Researcher: The target is a thioredoxin family protein from Gammaproteobacteria: MTRTLTVYSRTGCHLCEQLLAQLAHLDLPDDVSLVTVDVDTDPALRARFDVDVPVVALDDEILCCHFLDETALRQALNDG

The starting binder is a nanobody, numbered sequentially along its chain: EVQLVESGGGVVQPGRSLRLSCAASGFTFSKYGMHWVRQAPGKGLEWIGNIFDDGNTNYNPSLKSLVTISRDDSTNTLYLQMNSLRAEDTAIYYCARPRNKNVITSGAPELLAYWGKGTLVTVSS

Co-folded model of the target and the binder:
């Protein structure tokens, strides 16, 4: 089954750009799909994450916000 | 070494169509999703769309009616078909590959790790 790693972000967000650039250099398992979502396209997402972006989630479990936590990410990916 | 080389750019009149090609080498092309991104003069990067290894495509909603992405795994070539070109489509067009196989980056071209040098398309009357 495919797992989805989602980054909630917004245009013009400096922290978002930095976190995405870090993710771009990580190896992810082949069963993981990496998807970005612009929170400003959905009022519910904006209301939920507005001040927290960037937010990294694996299948709806929030792993970190503002800065990439590679340890938390690695643990979540390995716990399956 | 991953290499991506775009071609097919040039000067074209408004309303015309143009197909760009991207020759890929240095990796197993058929196993990776591939992306097109463009950059208009003085503007930031604009993600156009991607095509997965299985042929499924995703497009920037603002460009969806104007572009078609396809791939030919037997020739390791990615294509971008553009129709009804307008002056605002003038840009450098890049093909790109993420590090990982399954990436959708609409709004986040920063996730694309390998880039070609780009091919210039100028739409001018």
């Amino acid at each position: 089954m495919t797992r989805t790693l989602t980054v909630y972000s917004r245009t013009g967000c400096h922290l978002c750009e930095q976190l995405l650039a870090q993710l771009a250099h990580l190896d992810l398992p082949d069963d993981v799909s990496l998807v970005t979502v612009d929170v400003d396209t959905d009022p519910a997402l904006r209301a939920r994450f507005d001040v927290d972006v960037p937010v990294v989630a694996l299948d709806d479990e929030i792993l970190c916000c503002h800065f990439l936590d590679e340890t938390a990410l690695r643990q979540a990916l390995n716990d399956g | 070494e991953v290499q991506l080389v775009e071609s097919g750019g040039g000067v074209v009149q408004p309303g015309r169509s143009l197909r760009l090609s991207c020759a890929a080498s240095g990796f197993t092309f058929s196993k990776y999703g591939m992306h097109w991104v463009r950059q208009a003069p003085g503007k930031g990067l604009e993600w156009i769309g991607n095509i997965f290894d299985d042929g499924n495509t995703n497009y920037n909603p603002s460009l969806k009616s104007l572009v078609t992405i396809s791939r030919d795994d037997s020739t390791n070539t990615l294509y971008l078909q553009m129709n009804s070109l307008r002056a605002e489509d003038t840009a450098i067009y890049y093909c790109a590959r993420p590090r990982n196989k399954n990436v959708i980056t609409s709004g986040a071209p920063e996730l694309l790790a390998y880039w070609g040098k780009g091919t210039l398309v100028t739409v001018s009357s």

Modeller: All the structures and outcomes discussed here are computed predictions, and none has been verified by measurement.

Researcher: Does a mutant with N100H and E110G, both in the binder's CDR3 loop, bind less or more avidly than the starting sequence?

Modeller: Less avidly, by prediction, so the start remains the parent sequence. There, N100 hydrogen-bonds to the backbone of target L26 and L28 and rests against D27 and L28, while binder E110 lies near the like charge of target E17. The mutant cannot be placed reliably. Losing the asparagine's bonds may outweigh any relief from repulsion, but the two swaps cannot be judged separately.

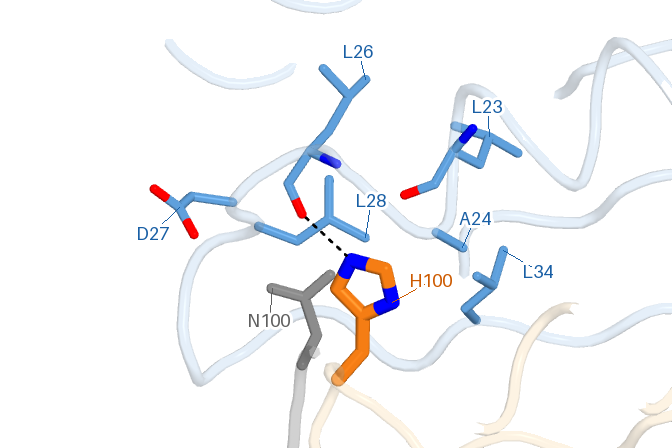
N100H is shown near target L26, D27 and L28, with the old side chain gray, the new one orange and target residues blue. The close-ups each come from a single predicted structure, whose polar contacts are dashed; only those that persist from model to model count as bonds in the text.

Researcher: Would S106D, also in CDR3, be a gain or a loss for binding?

Modeller: Neither, as modelled, and serine stays. Both residues hydrogen-bond to target T36 through their backbone. Aspartate adds a side-chain bond to T36, but binder A108 loses its contact with that threonine, so the changes may cancel.

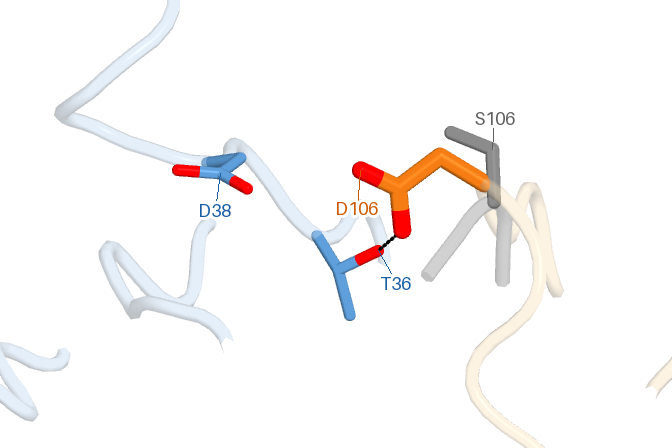
S106D is shown with target T36 and D38.

Researcher: Could L111M, further along the loop, give the binder a tighter hold?

Modeller: No, a looser hold is predicted, so the swap is dropped. L111 sits on a hydrophobic patch formed by target L20 and A24, in a helix, and L34, in a strand. The longer, more flexible methionine may fit poorly there, though the mutant has no dependable pose to show it.

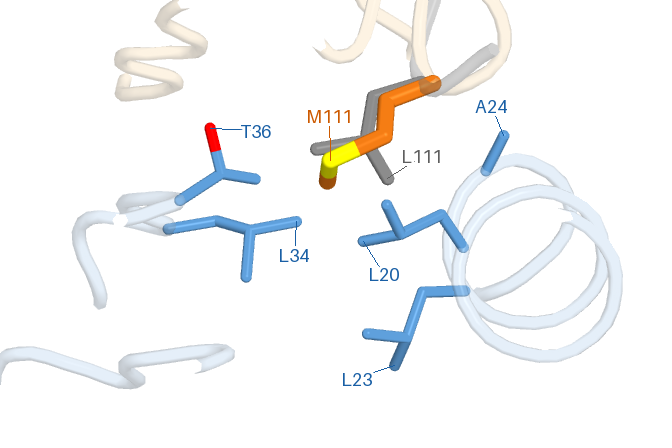
L111M is shown with target L20, A24 and L34.

Researcher: Does the CDR3 mutant A113V bind less or more avidly than the parent sequence?

Modeller: More avidly, by prediction, and it becomes the parent sequence. Alanine only grazes target A24, whereas valine settles against both A24 and H25. Its extra methyl groups probably fill space beside the helix.

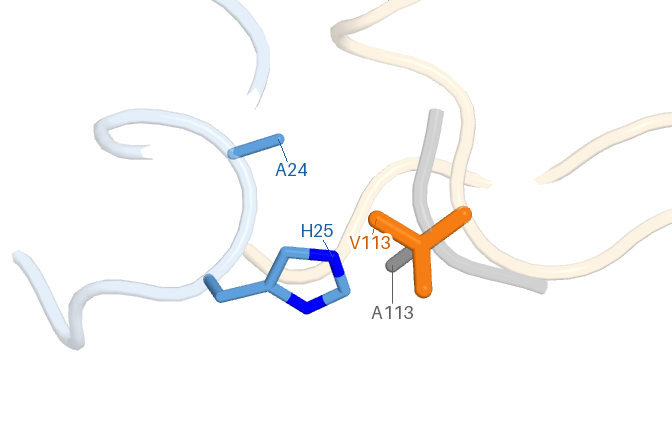
A113V is shown with target A24 and H25.

Researcher: Would N100S together with V113L be a gain or a loss?

Modeller: A predicted loss, and neither is kept. Serine may be too short to reach the backbone of target L26 and L28, and leucine may be too bulky beside A24 and H25. The mutant's placement is uncertain, and either swap could be responsible.

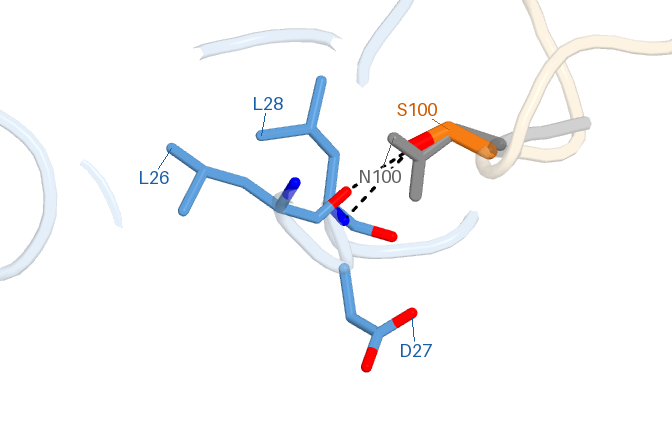
N100S is shown with target L26, D27 and L28.

Researcher: Could R99K with A108R, both in CDR3, tighten the hold?

Modeller: Yes, the computed hold is tighter, and both enter the parent sequence. Lysine 99 keeps the salt bridge to target D27, the contact with H25 and the bond to its backbone, while giving up contact with A24 and L26. Arginine 108 touches target T36 as alanine did and also reaches L20.

Nearby, binder T105 gains packing and a hydrogen bond with target T36. Binder I104 loses its contact with target V35 and its backbone bond to T36, and binder L111 leaves target L34. The exchange appears favorable overall, but neither swap can take the credit alone.

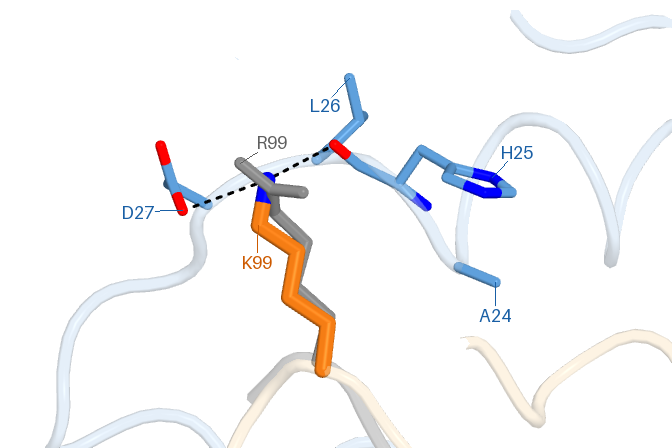
R99K is shown with target A24, H25, L26 and D27.

Researcher: With N100S alone, does this parent sequence bind less or more avidly?

Modeller: Less avidly, as modelled, so asparagine stays. Its bonds to the backbone of target L26 and L28 disappear, and serine finds no lasting contact. Binder T105 also lets go of target T36, although binder L111 regains target L34. An amide can both donate and accept hydrogen bonds across a span that serine's lone hydroxyl probably cannot cover.

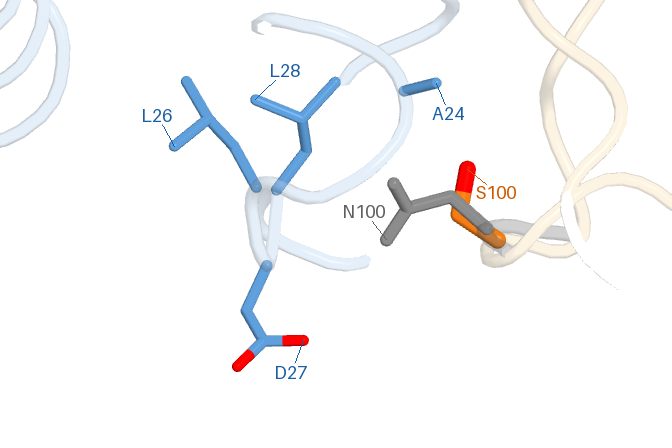
N100S is shown with target A24, L26, D27 and L28.

Researcher: Would K99D plus V103R, in the same loop, be a gain or a loss?

Modeller: A large predicted loss, and both are discarded. K99 pairs with target D27, so aspartate would put two negative charges together. Binder V103 lies against target L34, where arginine would bring bulk and charge to a hydrophobic contact. Either could do harm, and no trustworthy pose emerges to help distinguish them.

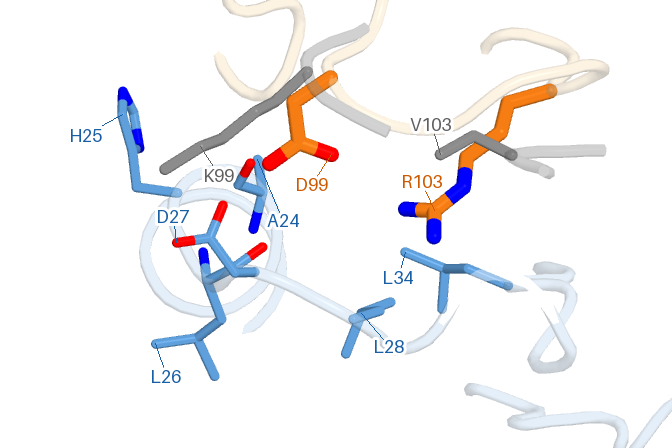
K99D and V103R are laid onto the parent sequence's pose, near target H25, D27 and L34.

Researcher: Could L111T give a tighter hold?

Modeller: Yes, a tighter hold is expected, and T111 joins the parent sequence. Leucine touched target L20 and A24, while threonine keeps only L20. Binder I104 recovers its contact with target V35, and binder T105 loses its hydrogen bond to target T36. These contacts don't readily explain the gain. Given the methionine result, a compact side chain may let the loop settle better.

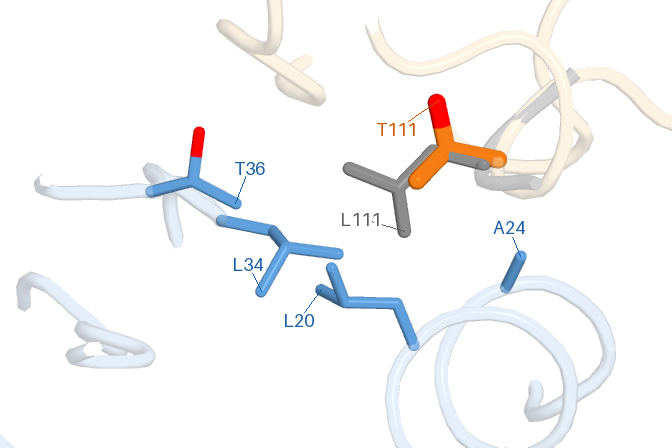
L111T is shown with target L20, A24, L34 and T36.

Researcher: Does the mid-loop mutant T105S bind less or more avidly?

Modeller: About equally, by prediction, so threonine is retained. It lies against target V35 and T36, whereas serine, a methyl group smaller, only brushes T36. Binder I104 regains its backbone bond to target T36, which may compensate.

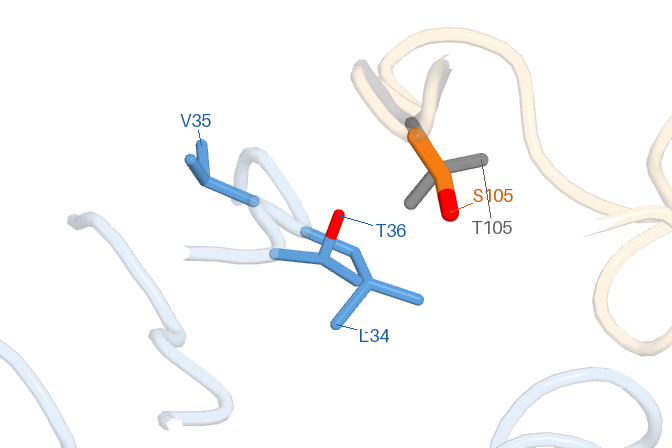
T105S is shown with target L34, V35 and T36.

Researcher: Would N102S, also in CDR3, be a gain or a loss?

Modeller: A large computed loss, so N102 stays. Its side chain hydrogen-bonds to the backbone of target D30 and rests on S33, while its own backbone pairs with that of target L34. The mutant has no reliable placement. A reasonable inference is that the amide anchors the loop where it meets the target's strand.

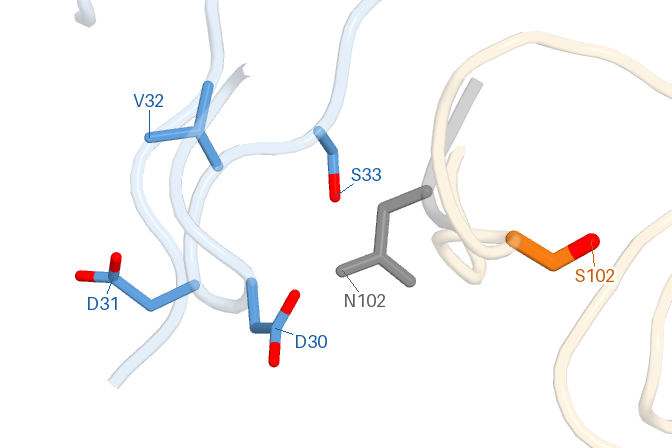
N102S is laid onto the parent sequence's pose, beside target D30, V32 and S33.

Researcher: Could N100M strengthen the hold?

Modeller: No, the predicted hold is far looser, and the parent sequence stands. Methionine reaches the hydrophobic target residues L28, V32 and L34, and the binder shifts position. It cannot reproduce asparagine's bonds to the backbone of target L26 and L28, and the new packing apparently does not repay that loss.

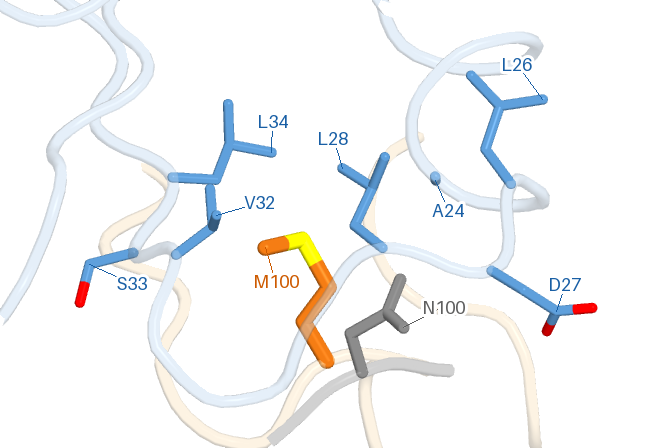
N100M is shown with target L26, L28, V32 and L34.

Researcher: Now that the parent sequence carries T111, does its N100S mutant bind less or more avidly?

Modeller: About equally in this prediction, and N100 is kept. Serine again makes no stable contact in place of the bonds to target L26 and L28. Binder K101 also loses its salt bridge to target D30, and binder N102 its contact with target S33. The contacts don't explain why this is tolerated, but the cost of a swap evidently can depend on the surrounding sequence.

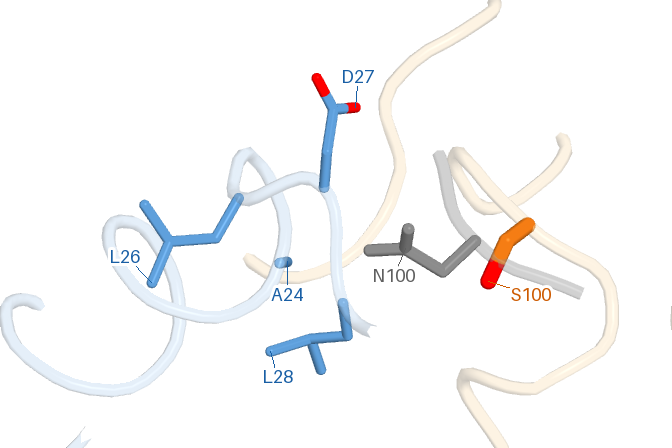
N100S is shown beside target A24, L26, D27 and L28.

Researcher: Would I104R, in the middle of CDR3, be a gain or a loss?

Modeller: A large predicted gain, and R104 is carried forward. Its direct contacts match isoleucine's: backbone pairing with target L34 and packing against V35. Elsewhere, binder E110 gains a contact with target A21. That seems too little to explain the size of the gain. The target is rich in acidic residues, so longer-range attraction to the added positive charge may contribute.

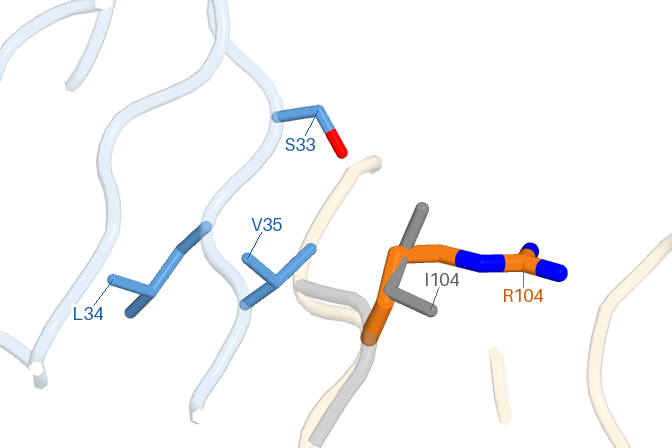
I104R is shown with target S33, L34 and V35.

Researcher: Could R104D give a tighter hold?

Modeller: No, a far looser one is computed, so arginine stays. Aspartate keeps the contacts with target L34 and V35 and even adds a backbone bond to T36. Binder R108 trades a hydrogen bond to target S9 for contact with T36, and binder E110 leaves target A21. Positive, neutral and negative side chains at 104 are consistent with a charge effect, with arginine favored over both others, although it forms no salt bridge.

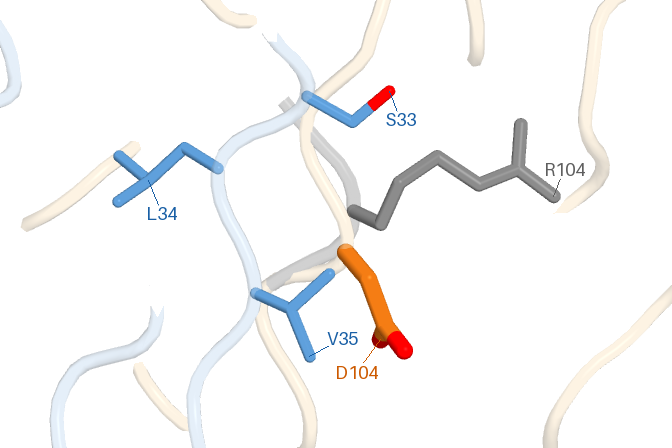
R104D is shown with target S33, L34 and V35.

Researcher: Does the V103M mutant bind less or more avidly than the parent sequence?

Modeller: Less avidly, as modelled, and valine remains. Valine now only skims target L34, while methionine presses against both A24 and L34. Binder T111 gains contact with target A24, but binder V113 loses it. The larger side chain may disturb how its neighbors sit on the helix, so added contact need not help.

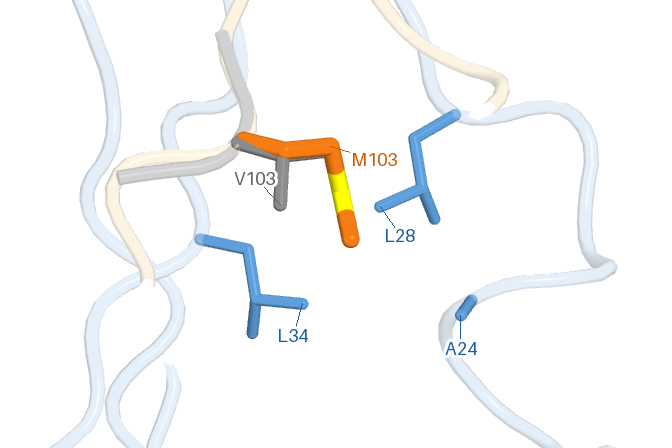
V103M is shown with target A24, L28 and L34.

Researcher: Which sequence comes out best overall?

Modeller: The one carrying R99K, I104R, A108R, L111T and A113V, which has a confidently modelled interface and is predicted to bind far better than the start: EVQLVESGGGVVQPGRSLRLSCAASGFTFSKYGMHWVRQAPGKGLEWIGNIFDDGNTNYNPSLKSLVTISRDDSTNTLYLQMNSLRAEDTAIYYCARPKNKNVRTSGRPETLVYWGKGTLVTVSS

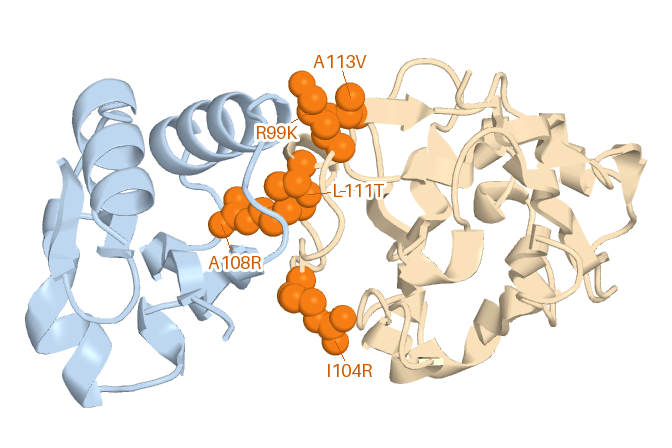
The whole final complex is shown with the target pale blue, the binder pale orange and the side chains that differ from the start as orange spheres.

Researcher: What does this target want from a binder?

Modeller: The predictions favor a CDR3 that engages a loop, a strand and a helix of the target together. At the loop, they favor positive side chains at binder 99 and 101, facing target D27 and D30, and asparagines at binder 100 and 102 to bond with the target's backbone.

Along the strand, binder 102 and 104 pair with the backbone of target L34, with arginine strongly preferred at 104. Threonine or serine serves at binder 105, beside target T36. Binder R108 reaches target S9, the backbone of R10 and the side chain of L20, though its benefit is seen only together with K99.

At the helix, compact side chains are favored: threonine at binder 111 against target L20, and valine at binder 113 against target A24 and H25. Binder E110 also rests there, on target E17 and A21.

In the binder, the predictions argue against aspartate at 104, serine at 102 and methionine at 100, 103 or 111. They also disfavor K99D combined with V103R, and serine at 100 is neutral at best. Preserving the asparagines' hydrogen bonds and complementing the target's negative charge appear to matter more than adding hydrophobic bulk.